Substitutions in a minibinder against a Flavobacteriales AhpC/TSA family protein

The target, an AhpC/TSA family protein from Flavobacteriales: MMKGFHIYLILISVCLACTNQAPENISVKNYPITDTIPIYDFEDLEPLLYTNSDTTYMVNFWAMWCAPCVKELPYFVEYAKSNRNQKTKVIYISLDFPKDIDSKIKPFLKRKNITSKVILLDDPDSNYWIDEIDPNWSGAIPFTIVFNKEKREYFERSFESLQDLENTIHKHFNTN

The starting design, an 80-residue minibinder: QHFRDYARKDLKTAQELLKEVIELLDEAPNPELEQLRKDFKEVIGMFKKALKDGDADLARDAARLFLKYIMTFMTFKRDN

Predicted structure:
Amino acid sequence: MMKGFHIYLILISVCLACTNQAPENISVKNYPITDTIPIYDFEDLEPLLYTNSDTTYMVNFWAMWCAPCVKELPYFVEYAKSNRNQKTKVIYISLDFPKDIDSKIKPFLKRKNITSKVILLDDPDSNYWIDEIDPNWSGAIPFTIVFNKEKREYFERSFESLQDLENTIHKHFNTN
Amino acid sequence: QHFRDYARKDLKTAQELLKEVIELLDEAPNPELEQLRKDFKEVIGMFKKALKDGDADLARDAARLFLKYIMTFMTFKRDN
């Protein structure tokens, strides 16, 4: 065995261990409600709307001022907790105001038992990012994107029940 | 100057949406549409003041409210 080959293997092993820990640690934990809700512009958000993973992501655009958004939230909370749907991850994109994070949004998330990831989208060029996300999107909310590395579906409606949500997702995605 | 570009575009769009809301109200009274009429008038005033005064913070606040009012109106149209 050449000396350079053994040294190279040791260095590669250390690098691989570092990179492998970060994604698995994030994916294994229930993400608790943090002390902060990150504020993204669209450039920050856009990479999160795509994946190379077999995990099914459910990205839900909502706000506290949107009554149909709030009505359906319990269905997403129950969906994420179900043993049948463990290969899914829910990410909530709040369109609420940044000034309201500590006084309104965080208390609301606690009352609703929302433990999935929440990001606040704050980008003034809304015509651009609405069209860039989906040119068929009217701008009505709730709006949900469901995707993995192979499939992508858009839902410009509220879900009427947990059963409606499950039937809709399982029609297009194998989450088992 | 970036704020002047989106504020001018949003002002024009807000005026067009206000006109649409008024036309819908002329067809039938509706409390949600009456609130949206007031809401669009509010953001139109904010965009005009921001452009006149060169007030980027006011333009940014107006853009946040305008997004809420657009999405509220589009949700109303979807559900009615």
């Amino acid at each position: 065995m050449m000396k350079g080959f053994h040294i190279y293997l040791i260095l590669i092993s250390v690098c691989l261990a570092c990179t492998n820990q970060a994604p698995e640690n994030i994916s294994v934990k229930n993400y608790p409600i943090t002390d902060t809700i990150p504020i993204y512009d669209f450039e920050d958000l856009e990479p999160l709307l795509y994946t190379n993973s077999d995990t099914t992501y459910m990205v839900n655009f909502w706000a506290m001022w949107c009554a149909p958004c709030v009505k359906e939230l319990p269905y997403f909370v129950e969906y994420a907790k179900s043993n049948r749907n463990q290969k899914t991850k829910v990410i909530y994109i709040s369109l609420d105001f940044p000034k309201d994070i500590d006084s309104k949004i965080k208390p609301f998330l606690k009352r609703k038992n929302i433990t999935s990831k929440v990001i606040l989208l704050d980008d003034p060029d809304s015509n651009y990012w609405i069209d860039e996300i989906d040119p068929n999107w009217s701008g009505a909310i709730p709006f949900t994107i469901v995707f993995n590395k192979e499939k992508r579906e858009y839902f410009e409606r509220s879900f009427e029940s947990l059963q409606d949500l499950e039937n809709t997702i399982h029609k297009h995605f194998n989450t088992n | 100057q970036h704020f002047r570009d989106y504020a001018r575009k949003d002002l024009k769009t807000a005026q067009e949406l206000l006109k649409e809301v008024i036309e819908l109200l002329d067809e039938a009274p509706n409390p949600e549409l009456e609130q949206l009429r007031k809401d669009f008038k509010e953001v139109i005033g904010m965009f005009k003041k921001a452009l006149k005064d060169g007030d980027a913070d006011l333009a940014r606040d107006a853009a946040r409210l305008f997004l809420k009012y657009i999405m509220t109106f589009m949700t109303f149209k979807r559900d009615n």

The site combined a hydrophobic patch on the target (Trp65, Leu95, Phe97, Trp129, Ile130), a stretch from Asp122 to Asn127, and a loop from Trp137 to Pro142. The binder lay against it mainly through helix 3, with helix 1 alongside. All structures and binding effects described here were predicted by computer, not measured in a laboratory.

Each variant carried one substitution in the binder and was compared with the baseline, the best design up to that point. A substitution was carried forward only where a new baseline is noted.

Lys68→Leu changed a helix 3 residue that lay against the target's Trp65 and Phe97. The variant was expected to be a much weaker binder. Leucine still touched both rings, but binder Met74 lost target Ser138, and binder Arg78 lost its hydrogen bond to target Pro142. Lysine's long, flexible chain and positive charge may have suited these aromatic rings better.

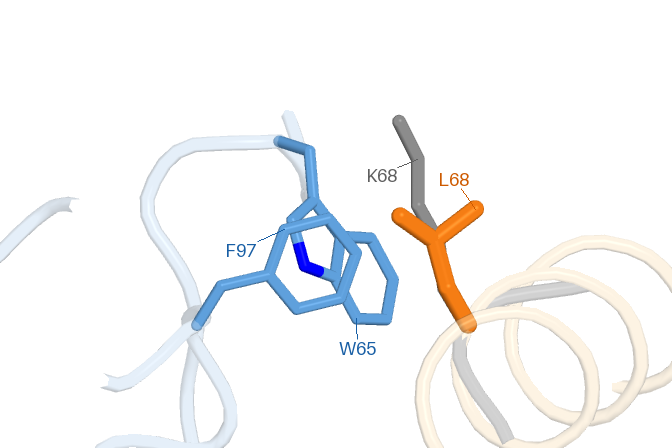
Lys68→Leu beside target Trp65 and Phe97, with the old side chain in gray, the new one in orange and target residues in blue. In every panel, a dashed line is a polar contact in that particular model; the text goes by what most predictions agree on, which may be fewer bonds.

Arg78→Ile, near the end of helix 3, replaced an arginine that touched target Ala140 and hydrogen-bonded to the backbone of Ile141 and Pro142. A weaker binder was expected. Isoleucine contacted target Ala140 and Glu156, but its side chain cannot donate hydrogen bonds, which probably explained the loss.

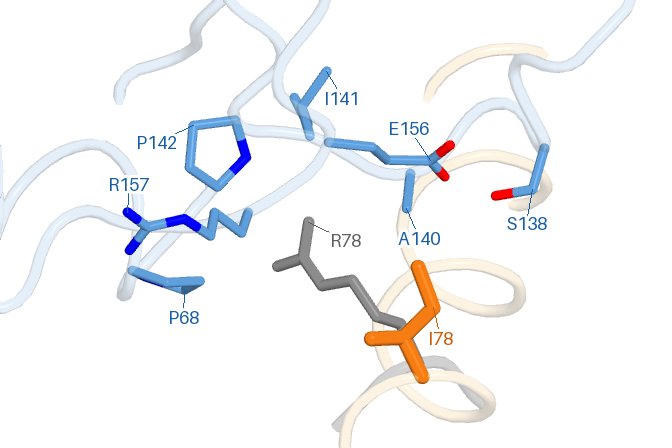
Arg78→Ile with target Ala140, Ile141, Pro142 and Glu156.

Arg78→Trp put a large ring in place of the same backbone-bonding arginine. This design was expected to bind much more weakly. Tryptophan touched target Ala140 and hydrogen-bonded to Glu156, but the bonds to Ile141 and Pro142 were again missing. A new polar partner apparently could not replace them.

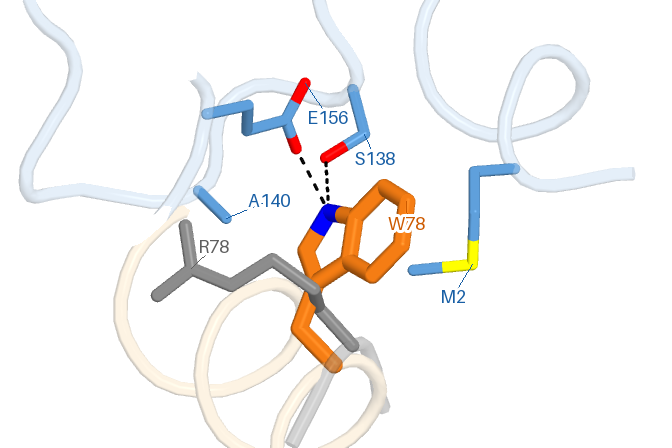
Arg78→Trp near target Ser138, Ala140 and Glu156, with the old binder laid onto the new pose.

Met74→Leu altered the helix 3 residue resting on target Ser138, Gly139 and Ala140. The prediction was for a much weaker binder. Leucine no longer reached Ser138, and binder Arg78 lost contact with target Ala140. A shorter, branched side chain seemed to fit this loop poorly.

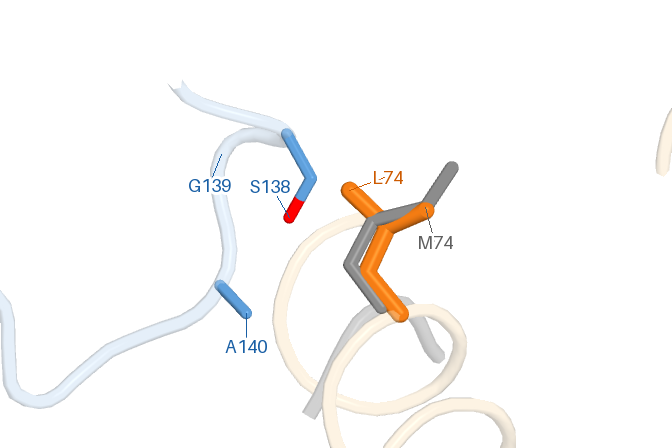
Met74→Leu against target Ser138, Gly139 and Ala140.

In helix 1, Tyr6→Lys removed a ring that sat on target Pro124. The variant was expected to be a weaker binder. Lysine formed a salt bridge with target Asp125 but left the proline. Aromatic rings pack well on proline, and an exposed charge pair was probably insufficient compensation.

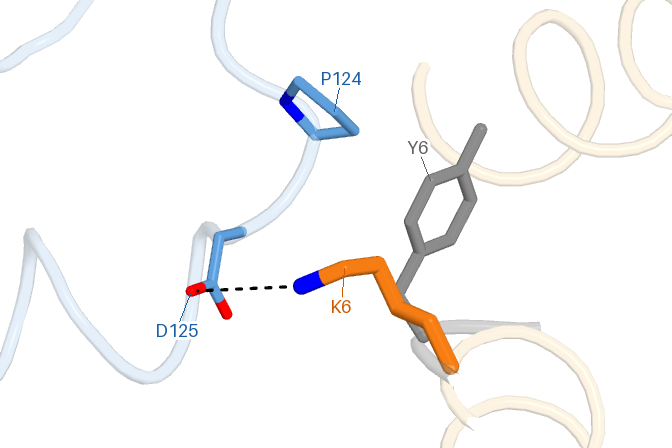
Tyr6→Lys with target Pro124 and Asp125.

Arg64→Met changed a helix 3 residue that lay on target Phe97 and Pro98 and formed a salt bridge with Asp122. Weaker binding was expected. Methionine kept only Phe97, suggesting that arginine's reach and charge both contributed.

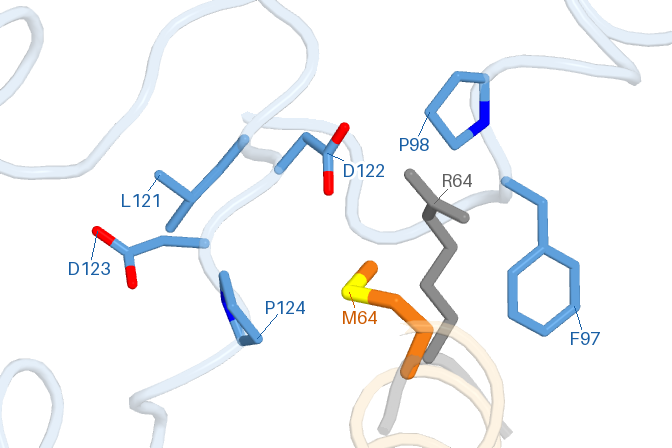
Arg64→Met with target Phe97, Pro98 and Asp122.

Met71→Ile involved the middle of the interface, where methionine nestled among target Trp65, Leu95, Trp129, Ile130, Trp137 and Ile141. The result was expected to be a much weaker binder. Isoleucine touched only Trp65, Ala140 and Ile141, and binder residues 74 and 78 lost some of their loop contacts. Branching close to the backbone, it probably could not extend into the pocket as methionine did.

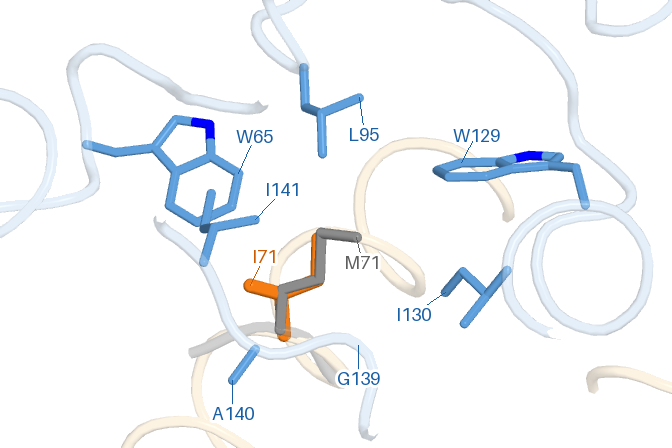
Met71→Ile among target Trp65, Leu95, Trp129, Ile130 and Ile141.

Lys68→Ile returned to the lysine lying on target Trp65 and Phe97. It was expected to give a much weaker binder. As with leucine, both ring contacts survived while binder Arg78 lost its bond to target Pro142. Hydrophobic contact alone did not appear to reproduce what lysine offered.

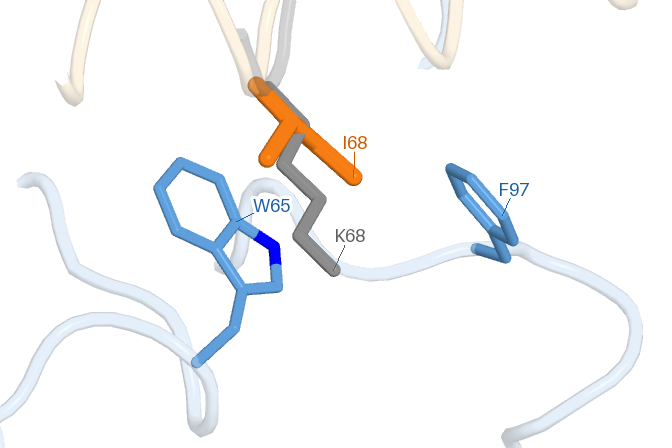
Lys68→Ile beside target Trp65 and Phe97.

Asp79→Asn removed a negative charge from a binder residue that only grazed target Pro68. This variant was expected to be a weaker binder. Asparagine made no persistent contact with the target, and so small a change in contacts did not explain the result.

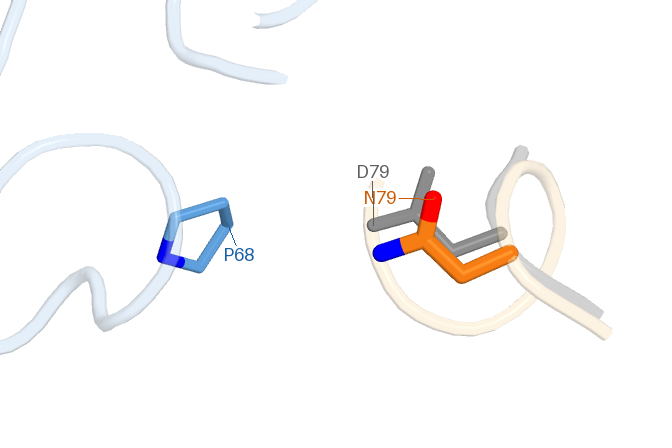
Asp79→Asn near target Pro68.

Met71→Tyr replaced the methionine in the target's hydrophobic pocket with an aromatic residue. A much weaker binder was expected. No reliable bound arrangement emerged, so new contacts could not be assigned. The rigid ring and its hydroxyl may have been too bulky or too polar for the space.

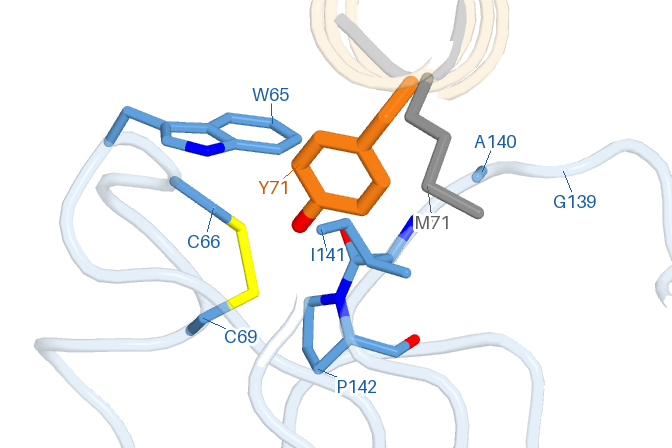
Met71→Tyr laid onto the earlier design's pose, near target Trp65 and the Gly139 to Pro142 segment.

Leu67→Ala shortened a helix 3 side chain that rested against target Trp129. The variant was expected to bind much more weakly. Alanine lost the tryptophan and merely brushed target Ser126, probably leaving a gap where leucine had covered a hydrophobic surface.

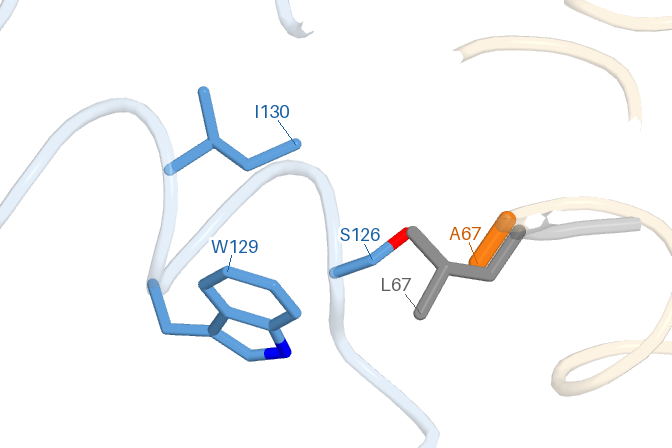
Leu67→Ala with target Ser126, Trp129 and Ile130.

Lys9→His changed a helix 1 residue in contact with target Asn127. Binding was expected to be about the same, and the baseline kept its lysine. Histidine touched Asn127 too, suggesting that either polar side chain could serve at this edge.

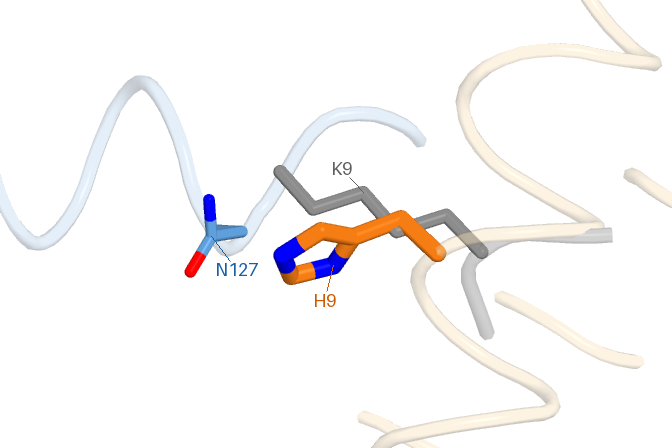
Lys9→His beside target Asn127.

Met74→His revisited the methionine on target Ser138, Gly139 and Ala140. This variant was expected to be a stronger binder, and it became the baseline. Histidine retained those contacts and added a hydrogen bond to the Ser138 backbone. These small residues leave the loop's backbone accessible, so a flat, polar ring plausibly suited it, whereas leucine had offered neither the reach nor the polarity.

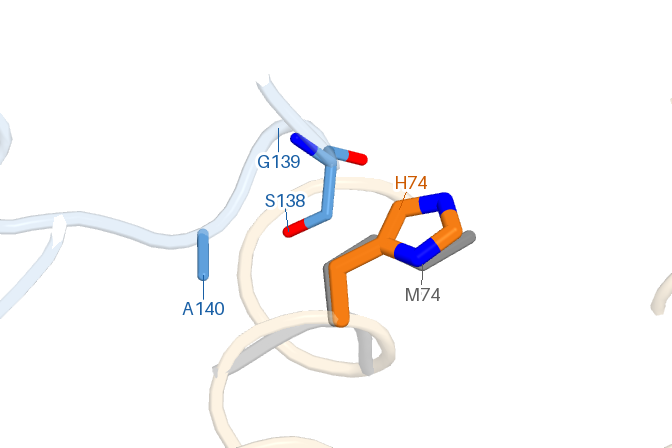
Met74→His against target Ser138, Gly139 and Ala140.

Tyr6→Phe removed just the hydroxyl from the binder ring on target Pro124. A much weaker binder was expected. Phenylalanine stayed on the proline, but binder Arg60 lost a hydrogen bond that it made in this baseline to the backbone of target Asp122. The hydroxyl may have helped organize that corner, although the contacts only partly explained so large an effect.

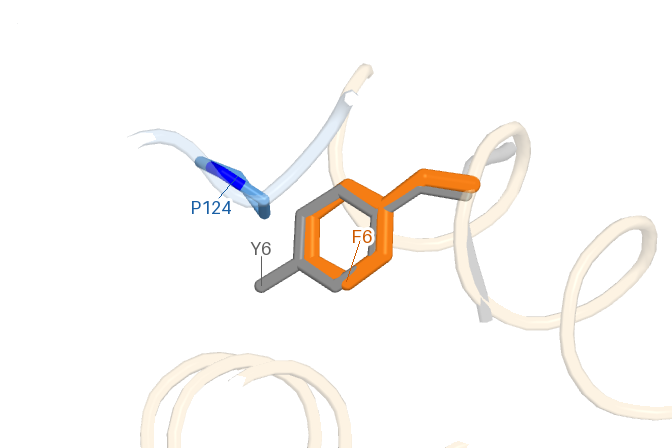
Tyr6→Phe on target Pro124.

Arg60→Lys changed that helix 3 arginine, which touched target Pro124 and held Asp122 through both a salt bridge and the backbone hydrogen bond. The design was expected to be a much weaker binder. Lysine scarcely reached Asp122. Its charge was the same, so arginine's length and forked guanidinium group were probably what mattered.

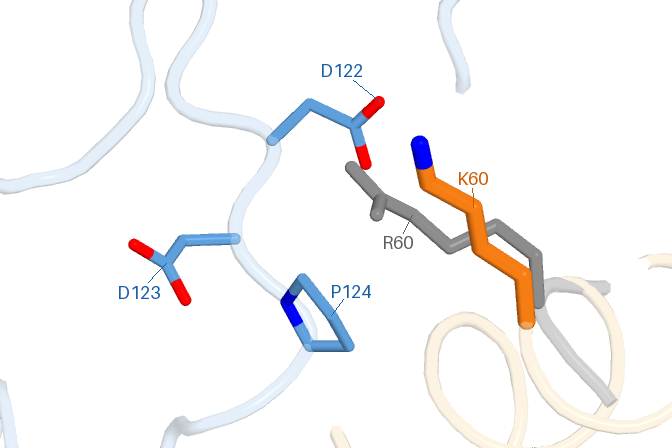
Arg60→Lys with target Asp122, Asp123 and Pro124.

Lys68→Leu was then made in the His74 baseline, where lysine still contacted target Trp65 and Phe97. Much weaker binding was again expected. Leucine kept both rings, while binder Met71 gained target Gly139 but lost Ile130, and binder Arg78 lost target Ala140. The substitution appeared to unsettle its neighbours in either background.

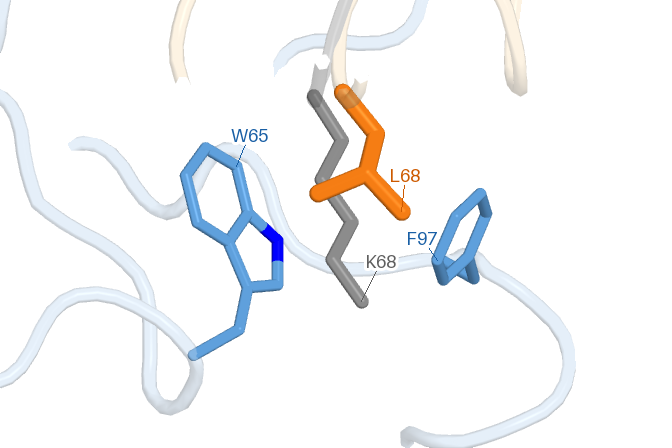
Lys68→Leu in the His74 baseline, beside target Trp65 and Phe97.

Ile70→Arg altered a helix 3 residue that had no consistent contact with the target. The variant was expected to be a stronger binder and became the new baseline. Arginine hydrogen-bonded to target Ser126 and Asn127 and lay against Ile130. Binder Thr13 also gained a hydrogen bond to Asn127, while binder Tyr6 and Met71 picked up target Asp125 and Gly139, respectively. Arginine's long stem and polar tip probably bridged a gap that isoleucine could not.

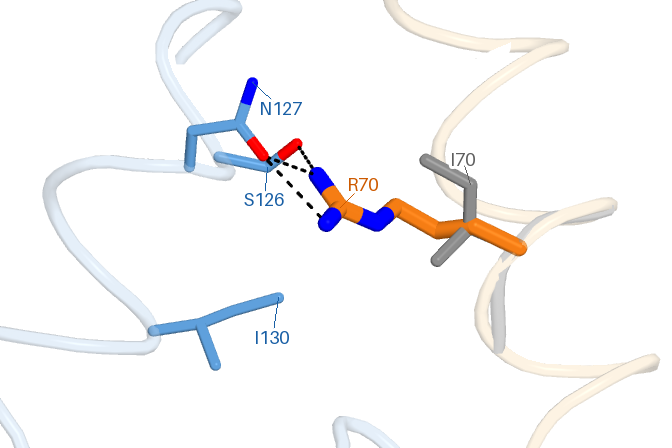
Ile70→Arg with target Ser126, Asn127 and Ile130.

Arg64→Glu reversed the charge of the binder residue that paired with target Asp122 and touched Phe97 and Pro98. It was expected to yield a weaker binder. Glutamate kept Phe97 but placed a negative charge near Asp122, and binder Arg60 lost its bond to that residue's backbone. Repulsion may have contributed, though neutral methionine had also fallen short, pointing to the lost salt bridge and Pro98 contact as a shared cause.

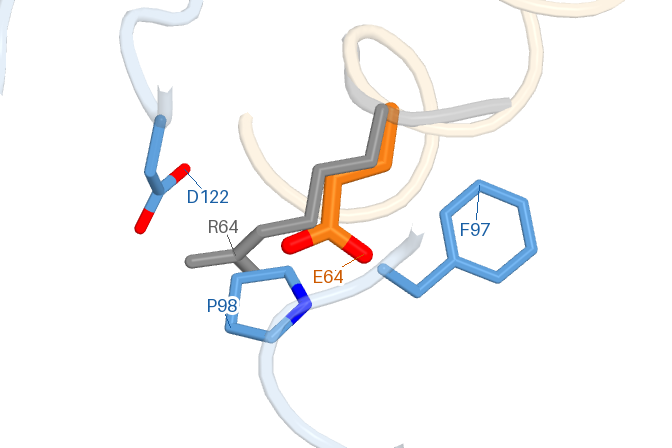
Arg64→Glu with target Phe97, Pro98 and Asp122.

The best design overall carried Ile70→Arg + Met74→His and was expected to be a much stronger binder than the starting design. Its sequence: QHFRDYARKDLKTAQELLKEVIELLDEAPNPELEQLRKDFKEVIGMFKKALKDGDADLARDAARLFLKYRMTFHTFKRDN

Its interface was predicted with confidence. In this model, binder Lys9 formed a salt bridge with target Asp125, and binder Asp10 and Thr13 hydrogen-bonded to Asn127. Binder His74 still lay on the target loop, but its hydrogen bond to Ser138 was absent, leaving that explanation for its benefit tentative.

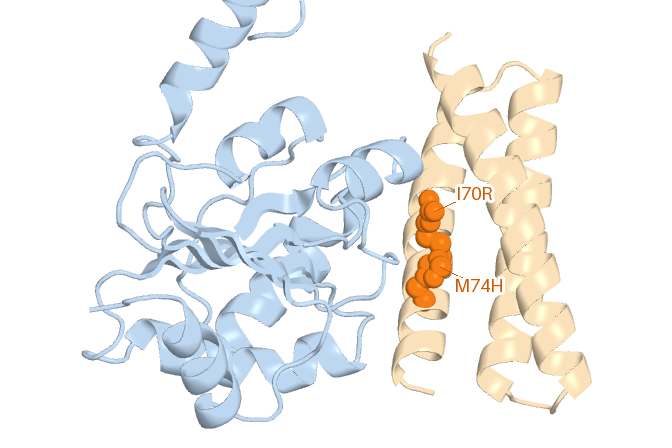
The final complex, with the target in pale blue, the binder in pale orange and the side chains that differ from the start as orange spheres.

For this target, the predictions favored an interface centred on helix 3: a slender, flexible Met71 in the hydrophobic pocket, Leu67 covering target Trp129, and Lys68 across target Trp65 and Phe97. Around that centre they favored polar side chains with enough reach, namely Arg60 and Arg64 at target Asp122, Arg70 at Ser126 and Asn127, and His74 and Arg78 along the Ser138 to Pro142 loop. Binder Tyr6 was best left with both ring and hydroxyl, and Asp79 was preferred to asparagine for unclear reasons, while position 9 tolerated histidine. The predictions argued against branched hydrophobic residues at binder positions 68, 71, 74 and 78, bulky rings at 71 and 78, shortening 60 or 67, and removing or reversing the charge at 64.